Client: What is the starting design, and how does it sit on its target?

Consultant: It is a nanobody against FlgA, the bacterial flagellar basal body P-ring formation protein. All structures and binding outcomes here are computed, not measured.

Client: These are the sequences, each numbered straight along its chain.

Target: MLRCLVLALLASPSFAESVVATRTLRPNTVIGPEDLTVVDASLPGALTDPAAALGLETRVAIYAGRPILPANLGTPTLVQRNQLVTLIYLAGGLAISTDGRALARGSAGETVRVINIASRTTVSGRIGPDGAVYVGWGE

Starting nanobody: DVQLQESGGGLVQAGGSLRLSCAASGSIESFLVSGWWRQAPGKEREFVARIVNPVTTTLADSVKGRFTISIDSAENTLALQMNRLKPEDTAVYYCFALDYSEYWGQGTQVTVSS

Predicted structure:
Amino acid sequence: MLRCLVLALLASPSFAESVVATRTLRPNTVIGPEDLTVVDASLPGALTDPAAALGLETRVAIYAGRPILPANLGTPTLVQRNQLVTLIYLAGGLAISTDGRALARGSAGETVRVINIASRTTVSGRIGPDGAVYVGWGE
Amino acid sequence: DVQLQESGGGLVQAGGSLRLSCAASGSIESFLVSGWWRQAPGKEREFVARIVNPVTTTLADSVKGRFTISIDSAENTLALQMNRLKPEDTAVYYCFALDYSEYWGQGTQVTVSS
């Protein structure tokens, strides 16, 4: 009788699991499945499912056994400061590409300033998932 | 504080399709991660699909080729298109969003009859 009641109670709990690092993760590490494990505890602020963190990048060091906090994660850096990038101008279904130099680091979807190398003008564009920078994206 | 509201669940025959939507009180495109998890009766919650903003998608192996995840910017919703549904897809489906905190919807029931 007592075992049936305990099973029913276990079916009620919300998400009492927390994601922790299996090993120390340096800053700017892209998280893989080997970097995460789940503990049966509700750690303050920790992610509750490791699938939420896969492919994200650490912004600070996370020591082995420490909780994975969303505030310490970001999208993977695709563009570094001073990196040569493909600069793509989108207008009216036309795409024109040229070489650019990024003025800041950034991840997919972020806006970055880029020097068009040929014209020496500076433009703002959005970083695509391919690492190119798009001017006029979402117009 | 972010609020997520799922819709589109229901009863469907095996082989059928459903489209789930998740409306967010904030801009869905501003989240680091948005996605869908599901929980079948007596089972642990499992990952279904996610977008790492803006366009990187990942699907669980069990749903690849059948499910598609997308963001509708005009409606400010996260969508899950579910095709060729199987009885094993029967679960409560939860919308998930991540920025500085985790946010979960209340869930919507999907039932696939044989």

Consultant: In CDR1, Leu32 and Val33 rest against the target's Leu56, as does Val52 of CDR2, while Arg50 hydrogen-bonds to the backbone of the target's Leu54. In CDR3, Leu98 lies against the target's Leu47 and Pro70, and Glu102 hydrogen-bonds to its Thr48. Framework residues Trp37 and Phe47 cover the target's helical Ala51, and Arg45 forms a salt bridge with its Asp49.

Client: Take a nanobody mutant with isoleucine in place of Leu32, isoleucine in place of Arg50, tyrosine in place of Asn53 and methionine in place of Phe96. How does it fare?

Consultant: Predicted affinity is much lower than for the starting design. The mutant cannot be placed reliably on FlgA. Isoleucine cannot make Arg50's side-chain hydrogen bond, which may matter, but the blame could lie with any of these substitutions.

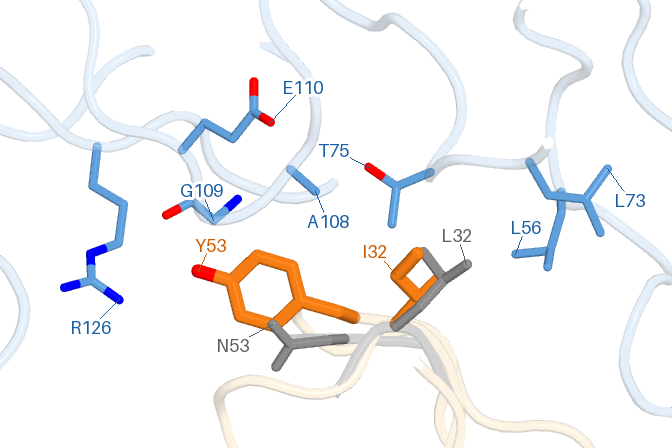
Isoleucine at 32 and tyrosine at 53 overlaid near target Leu56, Thr75 and Arg126, with old side chains gray, new ones orange and target residues blue. The close-ups each come from a single predicted structure, whose polar contacts are dashed; only those that persist from model to model count as bonds in the text.

Client: What about isoleucine in place of Val52?

Consultant: That gives higher predicted affinity and becomes the best design so far. Valine touches the target's Leu56, while isoleucine, a carbon larger, also reaches Gly55 and Thr75. Fuller nonpolar packing against this strand probably outweighs the contact that the nanobody's Pro54 loses with target Ala108.

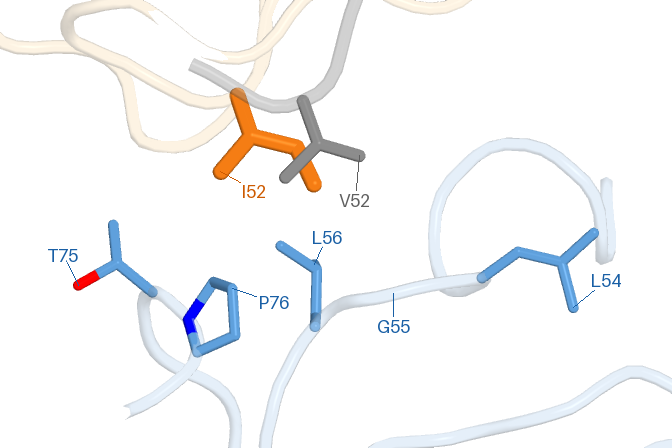
Isoleucine in place of Val52, beside target Gly55, Leu56 and Thr75.

Client: Keeping Ile52, suppose we put phenylalanine in place of Leu32, tyrosine in place of Arg50, glutamate in place of Asp99 and phenylalanine in place of Tyr100.

Consultant: Predicted affinity falls far below the best design so far, and no dependable binding mode emerges. With Ile52 present, Arg50 hydrogen-bonds to the target backbone at both Ala51 and Leu54. A rigid tyrosine is unlikely to copy that, though the other substitutions may contribute.

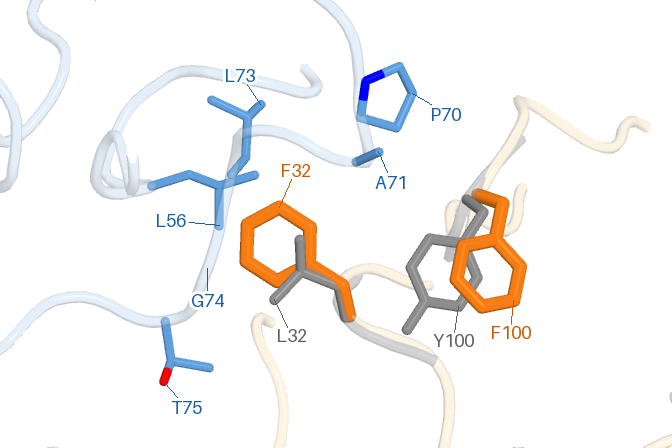
Phenylalanines at 32 and 100, overlaid near target Leu56, Pro70 and Ala71.

Client: And glycine in place of Arg50, isoleucine in place of Thr56 and phenylalanine in place of Leu98?

Consultant: This mutant has much lower predicted affinity. It docks differently: Gly50 makes no lasting contact, Ile56 meets target Ala118, and Phe98 lies on target Ala91 instead of Leu47 and Pro70. With the whole nanobody displaced, these contacts say little about each residue's fit at the original site.

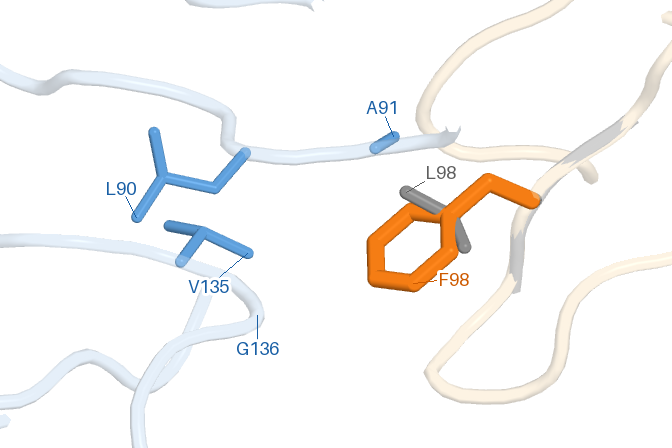
Phenylalanine in place of Leu98, with the binders superimposed near target Leu90 and Ala91.

Client: How does threonine in place of Ile52 do?

Consultant: Predicted affinity is far lower. The pose shifts, and threonine only grazes the target's Leu56, where isoleucine also covers Gly55 and Thr75. Threonine is branched too, but smaller and polar, so this spot appears to need hydrocarbon surface.

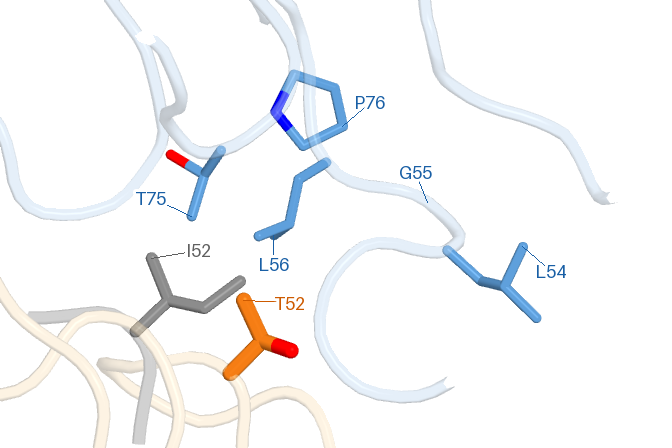
Threonine in place of Ile52, near target Gly55, Leu56 and Thr75.

Client: What happens with isoleucine in place of Asn53?

Consultant: On its own it makes predicted affinity much lower, and the placement becomes uncertain. Asn53 merely brushes the target's Thr75, so lost contacts don't explain this. Perhaps CDR2 needs a backbone shape that a branched side chain resists.

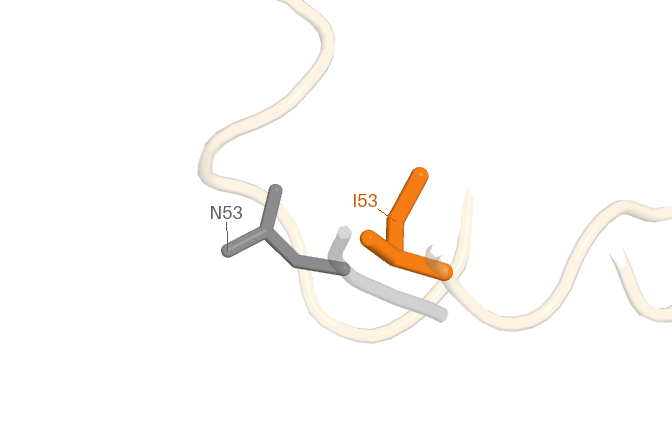
Isoleucine in place of Asn53, with no target residue near enough to draw.

Client: Consider phenylalanine in place of Leu32, tryptophan in place of Thr56, glutamate in place of Leu98 and serine in place of Asp99.

Consultant: The result is much lower predicted affinity, with no trustworthy pose. Glutamate would bring a charge to the target's nonpolar Leu47 and Pro70, and the aromatic rings add bulk to CDR1 and CDR2. Their separate effects are unknown.

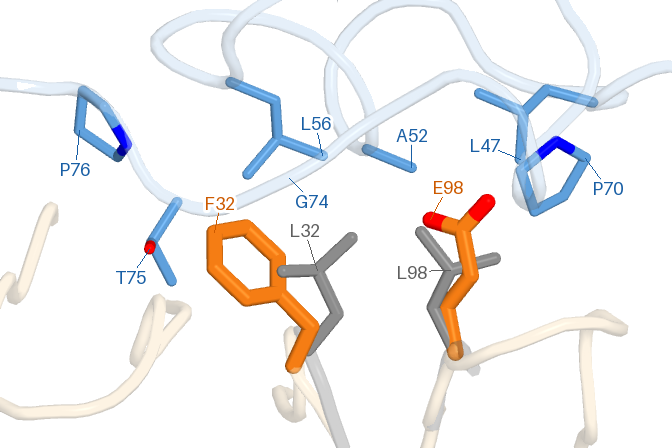
Phenylalanine at 32 and glutamate at 98, overlaid near target Leu47, Leu56 and Pro70.

Client: What of isoleucine in place of Leu32, methionine in place of Val33, glycine in place of Arg50 and leucine in place of Phe96?

Consultant: Predicted affinity is far lower here, and the complex is poorly defined. Both CDR1 contacts with target Leu56 are altered, Arg50's hydrogen-bonding group is gone, and CDR3 loses the ring that covers target Ala52. No single cause can be picked out.

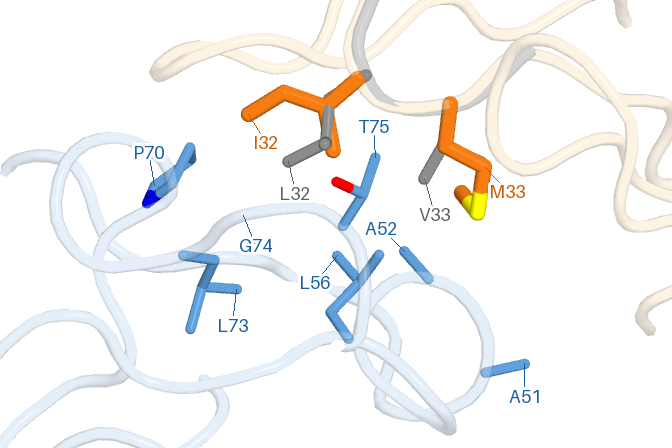
Isoleucine at 32 and methionine at 33, overlaid near target Ala52, Leu56 and Gly74.

Client: Within CDR3, how about asparagine in place of Asp99, proline in place of Tyr100 and alanine in place of Ser101?

Consultant: Together they leave predicted affinity much lower, without a settled binding mode. The original residues make modest contact, Tyr100 with the target's Ala71 and its neighbours lightly with Pro70. Proline restricts the backbone, so a distorted loop is one possible cause.

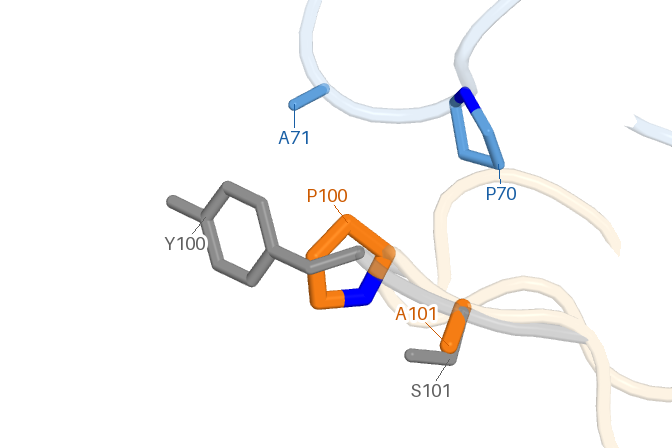
Proline at 100 and alanine at 101, overlaid near target Pro70 and Ala71.

Client: And just threonine in place of Leu98?

Consultant: Much lower predicted affinity follows. The nanobody takes another pose, with Thr98 touching target Tyr134 and hydrogen-bonding to Trp137. Leucine's nonpolar contact with the target's Leu47 and Pro70 therefore seems to help anchor CDR3, a job a short polar side chain does poorly.

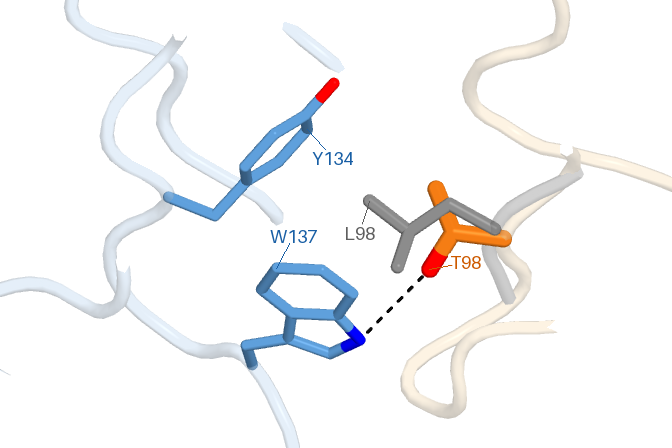
Threonine in place of Leu98, with the binders superimposed near target Tyr134 and Trp137.

Client: Suppose we combine glycine in place of Leu32, methionine in place of Phe96, tryptophan in place of Leu98 and glutamine in place of Glu102.

Consultant: Predicted affinity ends up far lower, and the docking is unreliable. Tryptophan may be too large for leucine's spot, and glutamine removes the charge from the group that hydrogen-bonds to target Thr48. With positions 32 and 96 also altered, both ideas remain guesses.

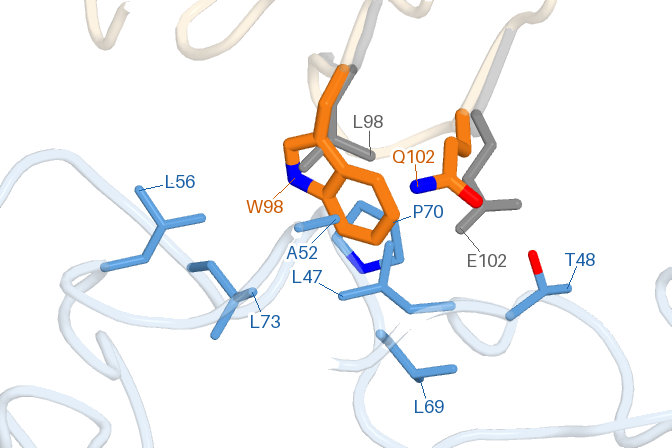
Tryptophan at 98 and glutamine at 102, overlaid near target Leu47, Thr48 and Pro70.

Client: What comes of tyrosine in place of Ile52, tyrosine in place of Leu98 and aspartate in place of Glu102?

Consultant: For this mutant, predicted affinity is much lower. No convincing pose is found. Broad phenol rings replace aliphatic side chains that fit against the target's Leu56 and Leu47, and the shorter aspartate may not reach its Thr48.

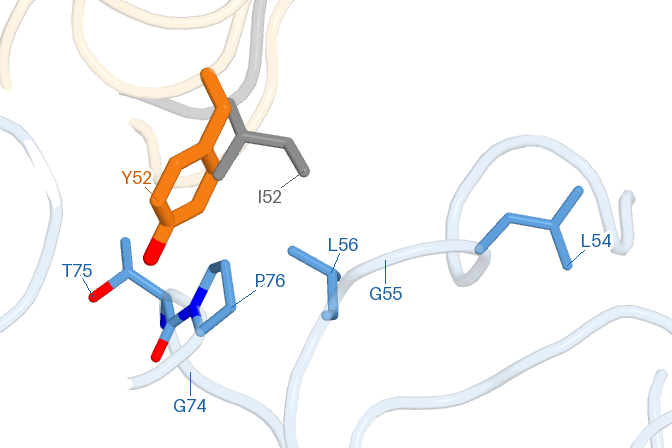
Tyrosine in place of Ile52, overlaid near target Gly55, Leu56 and Thr75.

Client: How about leucine in place of Arg50, glutamate in place of Asp99 and aspartate in place of Glu102?

Consultant: These bring far lower predicted affinity, and the interface is left unresolved. The acid swaps preserve charge but change reach, while leucine has no polar group to offer the target backbone. Hydrogen bonds from both CDR2 and CDR3 are plausibly lost.

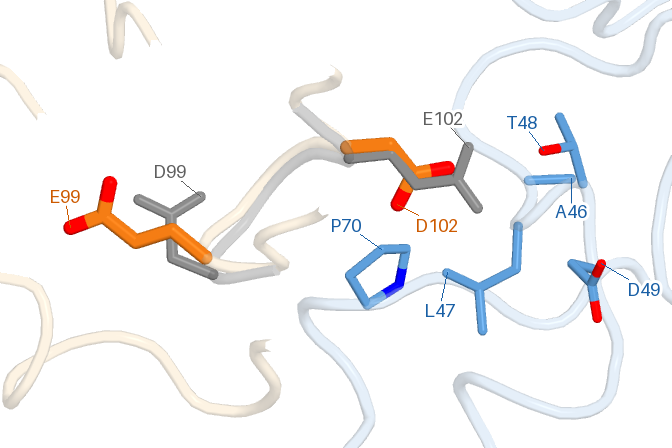
Aspartate at 102 and glutamate at 99, overlaid near target Leu47, Thr48 and Pro70.

Client: What does glutamate in place of Ile52 do?

Consultant: It makes predicted affinity much lower, leaving no credible pose. A carboxylate against the target's Gly55 and Leu56 would probably give up water without gaining a charged partner. Like threonine, it points to a nonpolar preference here.

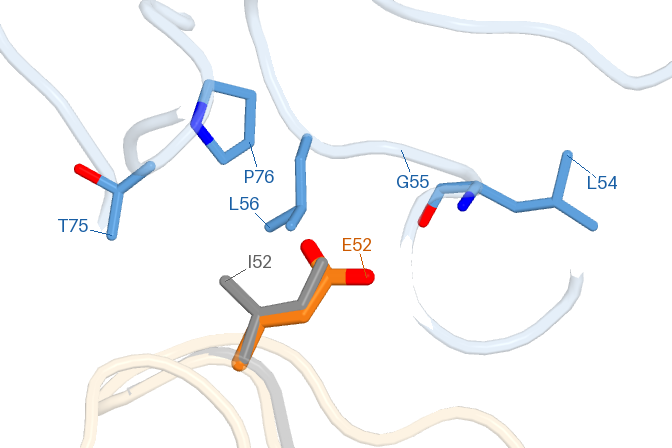
Glutamate in place of Ile52, overlaid near target Gly55, Leu56 and Thr75.

Client: And valine in place of Leu32?

Consultant: Predicted affinity is about unchanged, so the best design so far keeps its leucine. Valine retains the target's Leu56 and Gly74 but loses Leu73 and Thr75, while the nanobody's Arg45 gains a hydrogen bond to target Thr48. Leucine's full reach seems dispensable.

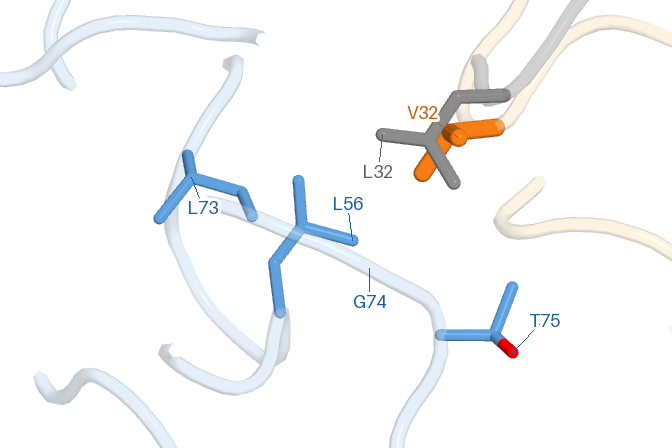
Valine in place of Leu32, near target Leu56, Leu73, Gly74 and Thr75.

Client: Take aspartate in place of Glu29, isoleucine in place of Thr56 and serine in place of Asp99.

Consultant: Predicted affinity is higher, and all three carry forward in the best design so far. Thr56 only skims the target's Ala108 and Pro129, whereas isoleucine sits against both and reaches Pro76. Position 29 in CDR1 makes no lasting contact either way, position 99 still brushes target Pro70, and Tyr100 loses target Ala71. The added nonpolar packing is a likely contributor, but it is not isolated.

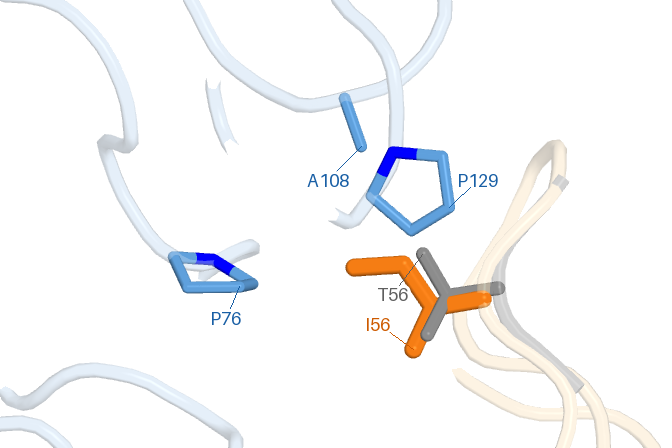
Isoleucine in place of Thr56, beside target Pro76, Ala108 and Pro129.

Client: From there, what about histidine in place of Pro54, arginine in place of Leu98 and valine in place of Tyr100?

Consultant: Predicted affinity drops much lower. The nanobody docks another way, with Arg98 on target Tyr134, Val100 just reaching Trp137, and His54 lacking proline's contact with target Gly109. Losing Leu98 may be enough, judging by the threonine mutant.

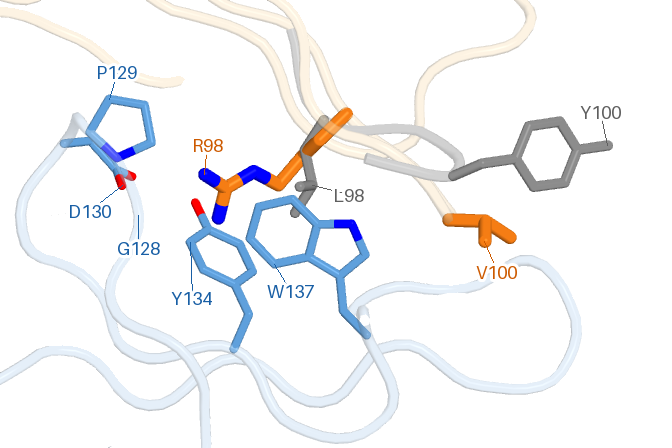
Arginine at 98 and valine at 100, with the binders superimposed near target Tyr134 and Trp137.

Client: And histidine in place of Leu32, glycine in place of Asn53, glycine in place of Pro54 and serine in place of Tyr100?

Consultant: This mutant shows much higher predicted affinity and becomes the best design so far. Yet His32 keeps only target Gly74, and Ile56 loses target Pro76. Gly53 lies lightly against the target's Thr75, Ala108, Gly109 and Arg126, Gly54 grazes Arg126, and Ser100 skims Pro70 and Ala71. These contacts don't explain the gain. The glycines may let CDR2 settle more comfortably, but no substitution can be credited alone.

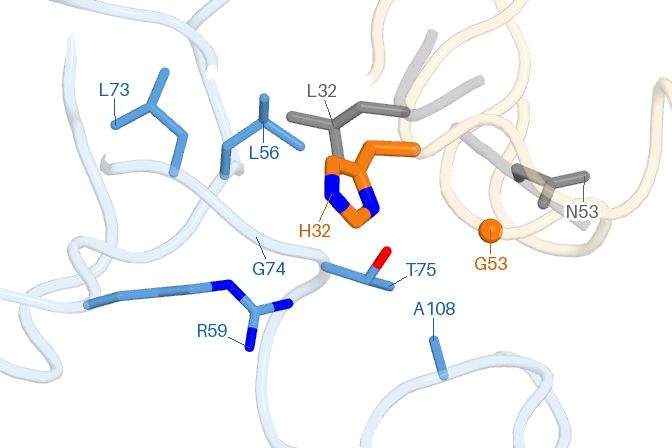
Histidine at 32 and glycine at 53, near target Leu56, Gly74, Thr75 and Ala108.

Client: Which design is best overall?

Consultant: That last mutant, with a confidently modelled interface and far higher predicted affinity than the start. It carries Asp29, His32, Ile52, Gly53, Gly54, Ile56, Ser99 and Ser100.

Final nanobody: DVQLQESGGGLVQAGGSLRLSCAASGSIDSFHVSGWWRQAPGKEREFVARIIGGVITTLADSVKGRFTISIDSAENTLALQMNRLKPEDTAVYYCFALSSSEYWGQGTQVTVSS

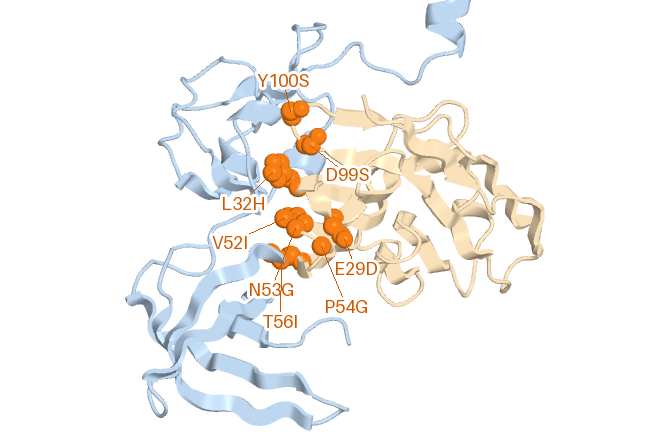
The final complex, with FlgA pale blue, the nanobody pale orange and side chains that differ from the start as orange spheres.

Client: So what does this target want from a binder?

Consultant: The predictions favor aliphatic side chains on its nonpolar patches. The clearest cases are Ile52 against the target's Gly55, Leu56, Thr75 and Pro76, and Leu98 against its Leu47 and Pro70. The nanobody's Val55 and Ile56 cover target Ala108 and Pro129, while Trp37, Phe47 and Phe96 cover the helix at target Ala51 and Ala52.

They also favor keeping Arg50 and Glu102 for their hydrogen bonds, although neither is ever changed alone. Position 32 is more forgiving, accepting valine and, alongside other substitutions, histidine. Glycines at 53 and 54 and serines at 99 and 100 work in combination. What the predictions discourage is a polar or charged side chain at 52 or 98, isoleucine at 53 and, less certainly, aromatic bulk at 52 or 98.